# A minibinder against an archaeal class I SAM-dependent methyltransferase

The starting design is a 74-residue, three-helix minibinder set against a class I SAM-dependent methyltransferase from Archaea. All structures and outcomes here are computed, not measured, with each effect read from a comparison of predicted interfaces.

Target sequence: MDRALVDQLARQSLWLRDSWLWLLREKVIIQSRPKALEVGCGAGHVMDILSEQMVVTGLDNDPDMVSLCKARGLDVILGDAEKQPFPDGTFDIVYCSYLLLWLPEPERAVREMARVSKNWVICLAEPDYGARIDYPPELESLGTALVGDLQARGADPFVGRKLRAIFSGVGLDPEIGVHQGVWPLEKLRTEAEGELAWLEESARPKIRATLSAAIDDGTAFQYNPVFYAIARK

Starting design: GERDRREFLRELQELLRALDRAIDTDDEEEYREAMKRFARFRQRRGPNSPSAWNFLSFEMDDFSYRWYARRRER

Computed backbone of the complex, before any changes:
Amino acid sequence: MDRALVDQLARQSLWLRDSWLWLLREKVIIQSRPKALEVGCGAGHVMDILSEQMVVTGLDNDPDMVSLCKARGLDVILGDAEKQPFPDGTFDIVYCSYLLLWLPEPERAVREMARVSKNWVICLAEPDYGARIDYPPELESLGTALVGDLQARGADPFVGRKLRAIFSGVGLDPEIGVHQGVWPLEKLRTEAEGELAWLEESARPKIRATLSAAIDDGTAFQYNPVFYAIARK
Amino acid sequence: GERDRREFLRELQELLRALDRAIDTDDEEEYREAMKRFARFRQRRGPNSPSAWNFLSFEMDDFSYRWYARRRER
């Protein structure tokens, strides 16, 4: 693994970091350093942050992601979210983040999370891109384009609204909530090119002009809901 | 395979270095151009790799926060 890439991953900060830490401190963690599993840990961004609060093991089915995590010194195992390779009740807390949108049967993963957890099953963050709000209305095409792109990749861009049904379907009784999702104007500015990339090339110049003008005028608005589900077994 | 992975990592490292430089030097135009290149890079990689899409989206979100936080300190 390239040292420069490993060093870059170690320097990271996230928009939702404080919200995640607050959520866990206020609603879940009542003892020192519980044993936790992150299902679908990717390159370890979330678990690295949460390792200050918990003893975290990661699970991911992508061998490249597992290799990145190991190069960072993280405790990660290659495996399938829908068939988690642990005995019943191995962990105090089992959580996922930005995982369920990619799964054809997210209930299977949550059922396995419930099986391997002693106490808590948590979906820390799942988006609902179909509930995104843009203003002025011409910018609504950005959300439409993002939804279409994710659907074409096999994702469910509406998964956030389904969290209660998913958790209830496996016998859990979750608390559902939402993270702060209104983007500051500076975030709209710094993300503008990423947002335009969802559009076909021919649509980009007009939407760029509209977005730039609305940001400069202080009138642009974007809301991106990200939901959480917390269930005690 | 191996050639594709090597090219992916090389291009990713170039993009990460460009964003780091833009943040370190407070260069808004370089930041905007680097994010534009990153977005196109993600668009090309995403259709066949959910993990890569998540990873690249996470990286973009992180750089956006670092850029915002640096300016807030001013």

Binder helix 1 lies along the target's N-terminal helix, while helix 2 meets the target's stretch from Thr190 to Trp198. Helix 3 makes the broadest contact: its Trp53 rests on target Trp102, Leu150, Arg153 and Trp198, and its Phe55 sits among target Leu9, Ala43, His45 and Met65.

Each variant is built on and compared with the template, the best design so far. Replacements are always in the binder.

## Around the target's N-terminal helix

If F55Y+R66L is made, the binder is predicted to bind far worse than the starting template. No reliable pose emerges. Binder Phe55 occupies a largely nonpolar pocket that may not accommodate a hydroxyl, although that effect cannot be separated from the loss of binder Arg66, near target Arg11.

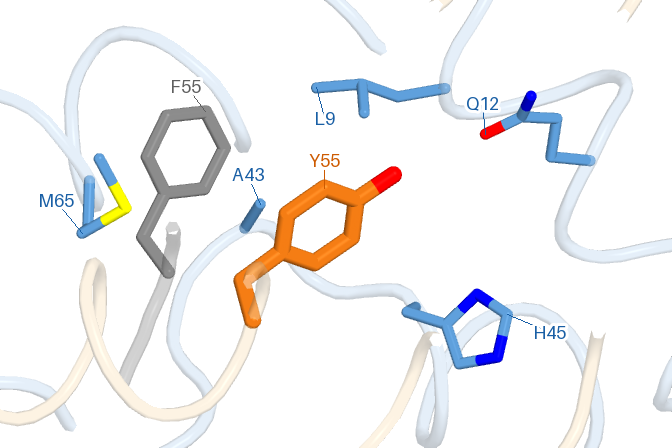
F55Y, with the old side chain in gray, the new one in orange, and target Leu9, Ala43, His45 and Met65 in blue. The close-ups each come from a single predicted structure, whose polar contacts are dashed; the text goes by what most predictions agree on, which may be fewer bonds.

The binder bearing L16F+Y31F is expected to stick to the target better than the template. Binder Phe16 keeps leucine's contact with target Gln8 and also reaches Leu5, plausibly burying more nonpolar surface. Binder Phe31 rests on target Thr190 as the tyrosine did, and binder Arg66 gains a hydrogen bond to target Gln8. Both replacements enter the template.

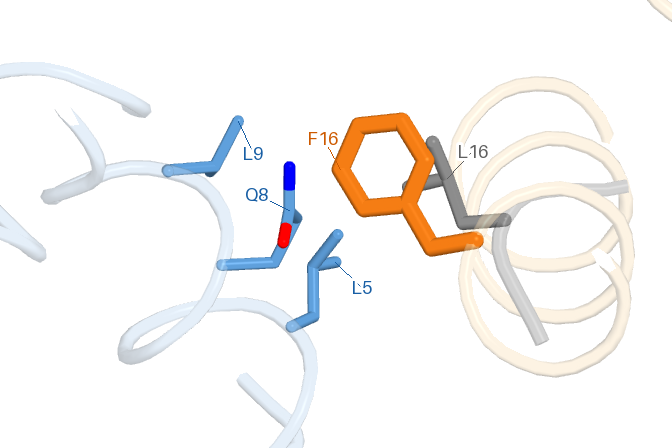
L16F beside target Leu5, Gln8 and Leu9.

## Helix 3 and its neighbors

A quick pass on Q13Y+Q43L+S51W+N54Y: it seems to hurt predicted binding badly. The binder cannot be placed with confidence. In the template, binder Gln13 hydrogen-bonds to target Asp2, binder Ser51 to target Asp60, and binder Asn54 to target Trp102 and the Tyr98 backbone. Bulky rings probably fit these polar sites poorly. Binder Gln43, lying on target Ala197, could also matter.

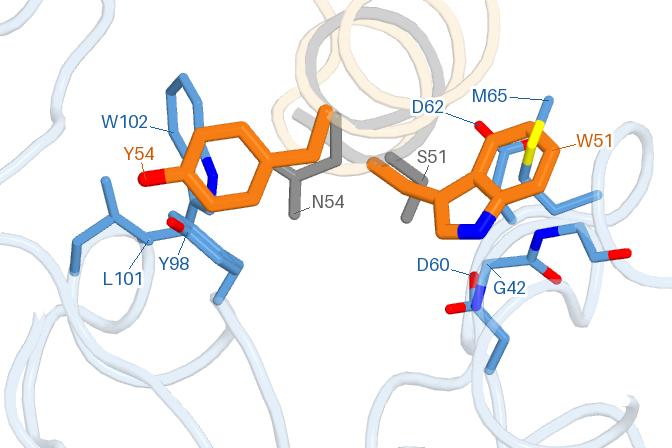
N54Y and S51W laid onto the template's pose, near target Asp60, Asp62, Tyr98 and Trp102.

The annotation for L12F+M35I+F63L+Y65H is strongly affinity-reducing, as modelled. The template sets binder Leu12, Phe63 and Tyr65 against target Leu5, Gln8 and Trp15 respectively, with binder Met35 at the fringe. The variant has no dependable pose, so the contacts cannot single out a cause.

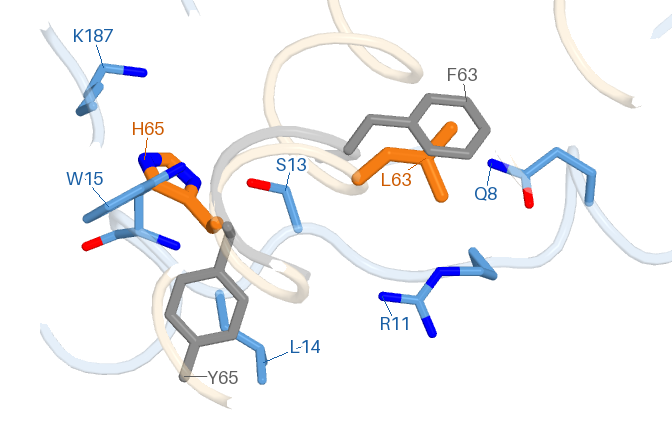
Y65H and F63L overlaid on the template's pose, with target Gln8, Ser13 and Trp15.

By the model's reckoning, the L9S+F31M+S51A+A52E variant is a much weaker binder than the template. Its placement is uncertain. Binder Ala51 lacks the hydroxyl that bonds to target Asp60, and binder Glu52 would bring a negative charge near target Asp62. Either could disturb the fit to this acidic loop, though the other two replacements may contribute.

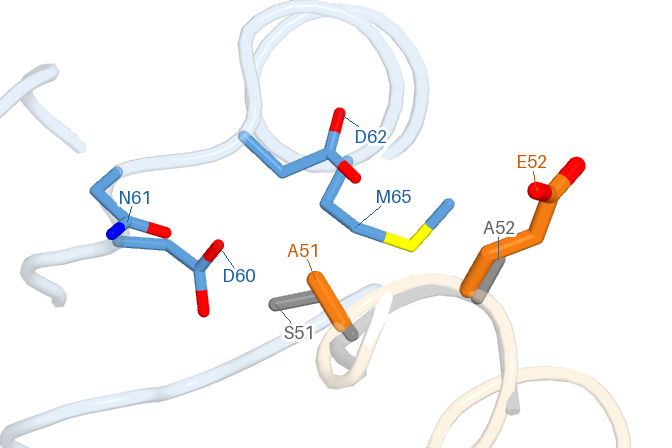
S51A and A52E laid onto the template's pose, beside target Asp60, Asp62 and Met65.

The thing to know about A39K+W53H is that it greatly weakens the predicted interaction. No convincing complex forms. Histidine may be too small to cover the target patch around Trp102 and Leu150 as binder Trp53 does. Lysine also adds bulk where binder Ala39 just grazes target Glu193 and Gly194.

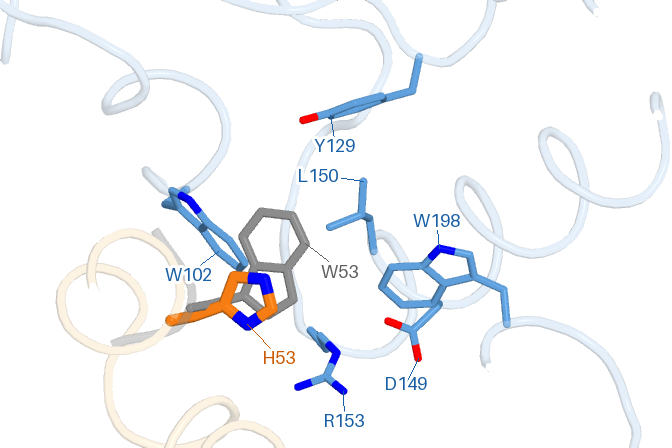
W53H among target Trp102, Leu150, Arg153 and Trp198.

## Helix 2 and the surface near target Gly194

If L12E+A39L is made, the binder is expected to bind the target far less well. The pose is unresolved. Glutamate puts a charge where binder Leu12 meets nonpolar target Leu5, and leucine at binder position 39 may crowd the target helix at Gly194.

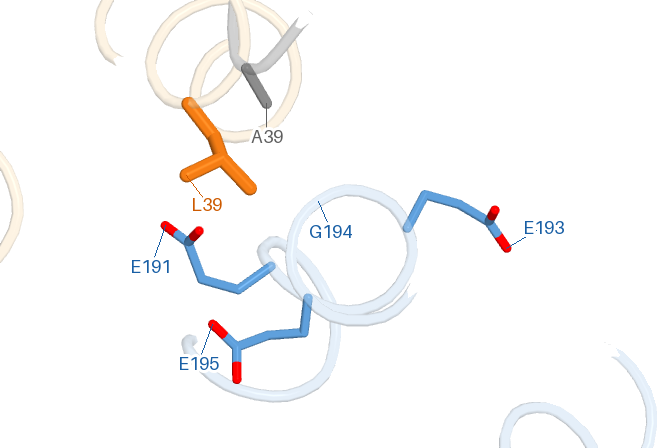
A39L beside target Glu193, Gly194 and Glu195.

The binder bearing E28S+R42N sticks worse than the template in the prediction. Binder Glu28 only brushes target Arg189, whereas binder Arg42 lies on target Trp198, and neither shorter side chain holds a steady contact. Losing the arginine's packing is a plausible cause, apparently not offset by new contacts from binder Ala39 and Ser64.

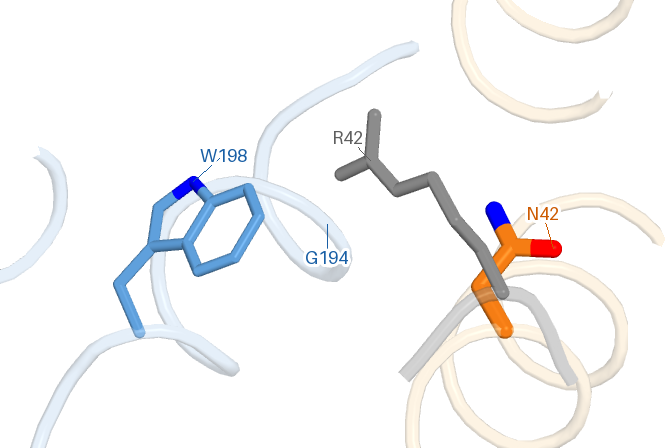
R42N near target Gly194 and Trp198.

## The target's loops and N-terminal segment

A quick pass on P50G+Y65R suggests that it helps modelled binding. Binder Arg65 still lies against target Trp15, as the tyrosine did, and adds a hydrogen bond to target Ser13. Its long stem and polar tip suit both jobs. Binder Gly50 gives up most of proline's contact with target Trp102. Nearby, binder Ser51 loses some packing, while binder Phe8 settles onto target Asp64 and Met65. The replacements share the credit, and both join the template.

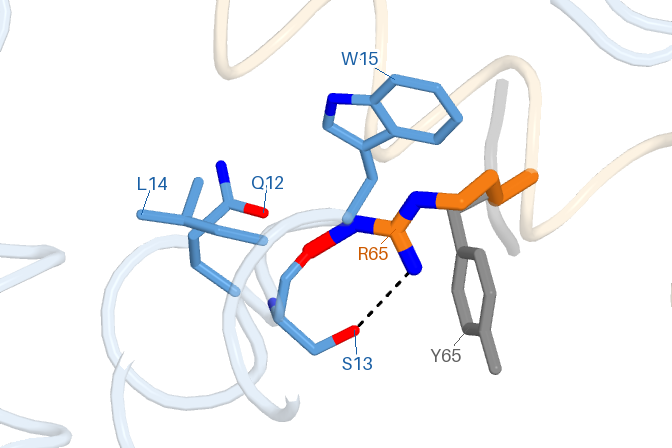
Y65R beside target Ser13 and Trp15.

The computed annotation for F8Y+S51M is sharply affinity-reducing. The binder finds no trustworthy position. Methionine cannot reproduce the hydrogen bond from binder Ser51 to target Asp60, a bond the earlier tryptophan and alanine presumably also forfeit. The hydroxyl added to binder Phe8 may also disturb its packing on target Asp64 and Met65.

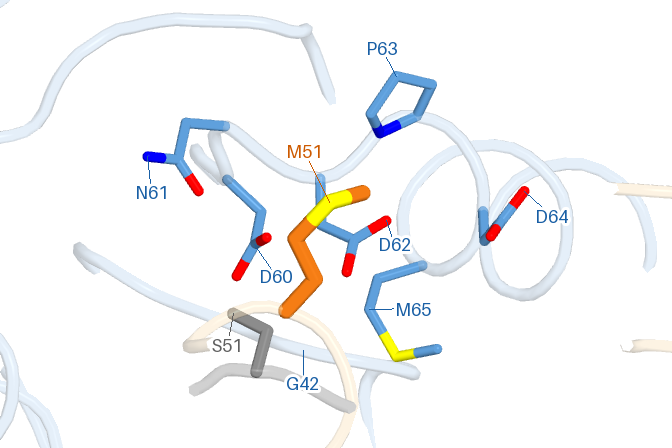
S51M overlaid on the template's pose, with target Asp60, Asp62 and Met65.

By the model's reckoning, F55Q+E59N+D62K+R66H makes a far weaker binder than the template. There is no clear pose. The variant removes the binder's Phe55 ring from its pocket and alters binder Glu59, Asp62 and Arg66, which all hydrogen-bond to target Gln8. Losing nonpolar packing and a polar network together probably explains the drop.

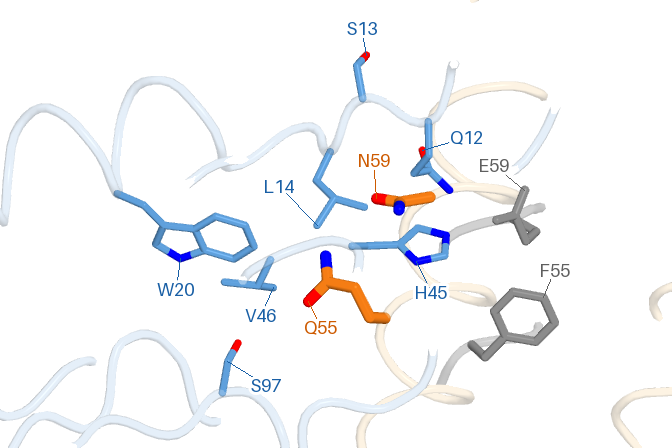
F55Q and E59N laid onto the template's pose, near target Gln12, Leu14 and His45.

The thing to know about L12W+R66K is that it severely weakens the modelled interaction. The binding geometry is again uncertain. Tryptophan may be too large where binder Leu12 meets target Leu5. Lysine keeps the charge of binder Arg66 but may miss its hydrogen bond to target Gln8.

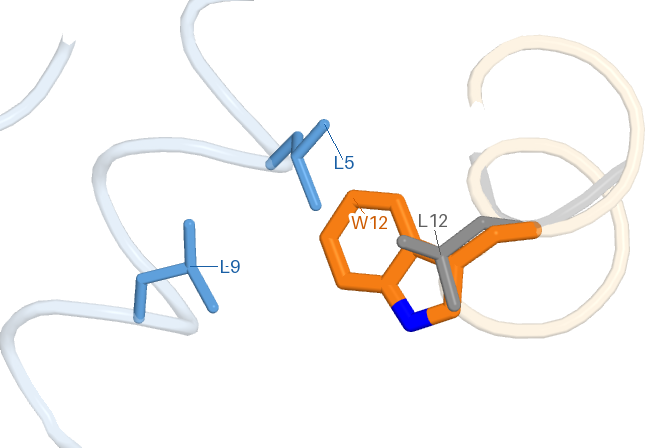
L12W beside target Leu5 and Leu9.

## The target's tryptophans and their surroundings

If W53Y+S57M+M60Q+D61F is made, the binder is predicted to bind far better than the template. Binder Asp61 pairs with target Lys187 but sits near the like-charged Glu191. Phenylalanine there instead nestles among target Trp15, Glu191, Gly194, Glu195 and Trp198. Binder Met57 also reaches target Trp198, where serine had no lasting contact.

Binder Tyr53 gives up target Trp198 and Leu146, but keeps Trp102, Leu150 and Arg153 and hydrogen-bonds to Asp149. Binder Gln60 replaces a marginal methionine contact with a hydrogen bond to the target's Gly194 backbone. Fuller coverage of the target's tryptophans likely helps, though no replacement is tested alone. All four enter the template.

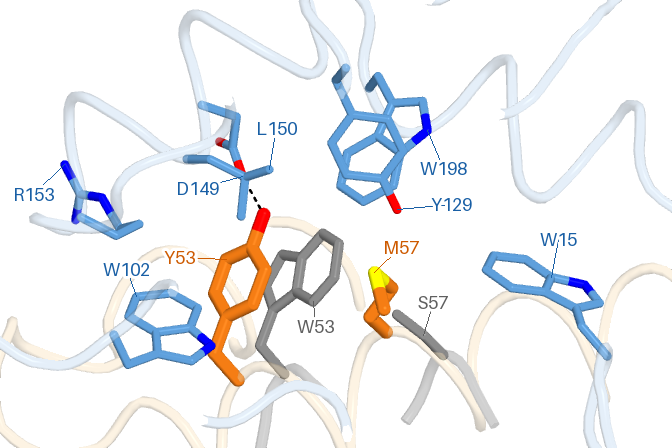
W53Y and S57M among target Trp102, Asp149, Arg153 and Trp198.

The binder bearing D20E+F41L is computed to stick far worse than the template. Binder Asp20 scarcely reaches the target, whereas glutamate forms a salt bridge with target Arg11. Binder position 41 has no steady contact either way. Elsewhere, binder Arg45 gains salt bridges, while binder Gln43 and Phe58 lose target Asp149 and Leu14 respectively. These mixed changes do not explain so large a drop.

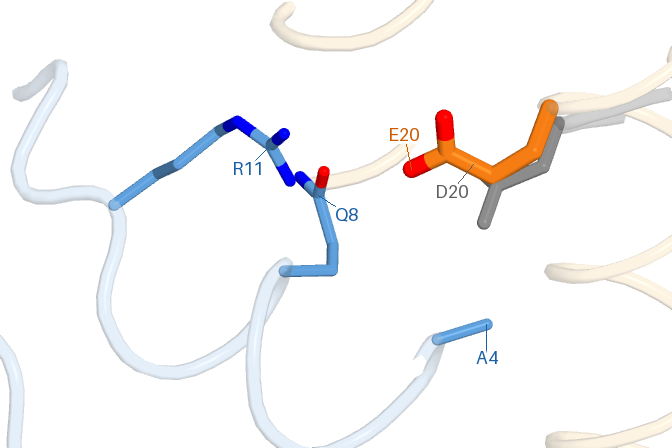
D20E near target Ala4, Gln8 and Arg11.

A quick pass on L9E+Q43R: it seems to hurt predicted binding greatly. Binder Arg43 turns glutamine's hydrogen bond with target Asp149 into a salt bridge, but approaches target Arg153 and Arg204, which may repel it. Binder position 9 shifts from grazing target Leu5 and Leu68 to grazing Ser67, and binder Gln13, Phe31 and Lys36 lose contacts. The template stays unchanged.

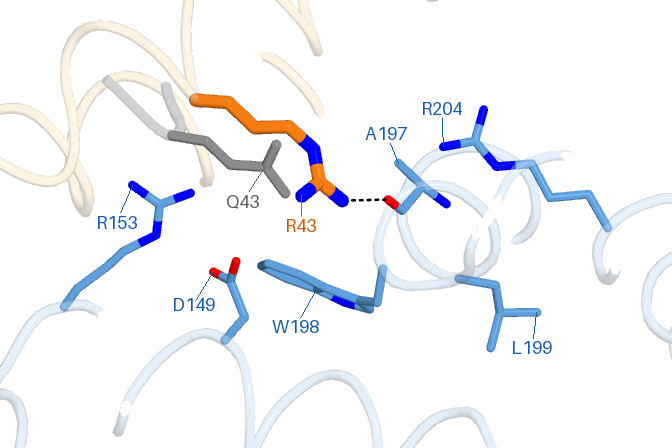
Q43R among target Asp149, Arg153, Ala197 and Arg204.

## The whole interface

The best design carries L16F+Y31F+P50G+W53Y+S57M+M60Q+D61F+Y65R. It has a confidently modelled interface and is predicted to bind far better than the start.

Final design: GERDRREFLRELQELFRALDRAIDTDDEEEFREAMKRFARFRQRRGPNSGSAYNFLMFEQFDFSRRWYARRRER

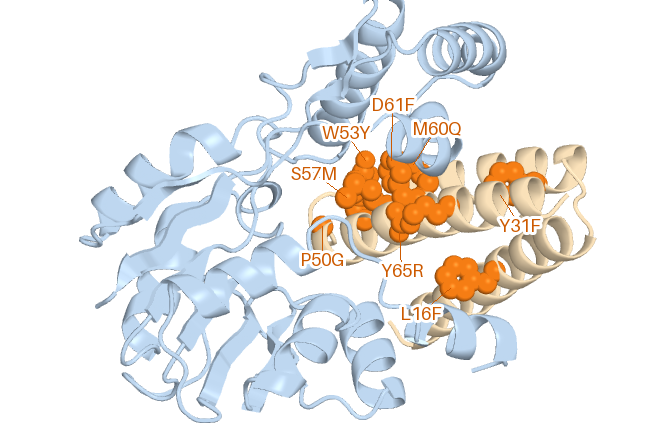
The final complex, with the target in pale blue, the binder in pale orange, and side chains that differ from the start as orange spheres.

Because every variant combines replacements, preferences at single positions are inferences. The predictions favor an interface carried by binder helix 3, with large nonpolar side chains: Phe55 in the pocket by target Leu9 and Met65, and the binder's Met57, Phe58 and Phe61 across target Trp15 and Trp198. They favor side chains that both pack and hydrogen-bond at binder Tyr53, Gln60 and Arg65, and compact polar ones at binder Ser51 and Asn54. Along the target's N-terminal helix, they favor binder Leu12 and Phe16 for packing, with binder Glu59, Asp62 and Arg66 bonding to target Gln8.

On the binder, the predictions argue against added polarity at position 55, rings or charge at 12, bulk at 39, shortening Arg42, and replacing Ser51 or Arg66. A new salt bridge is no guarantee of better predicted binding, especially when it brings like charges together or existing contacts are lost.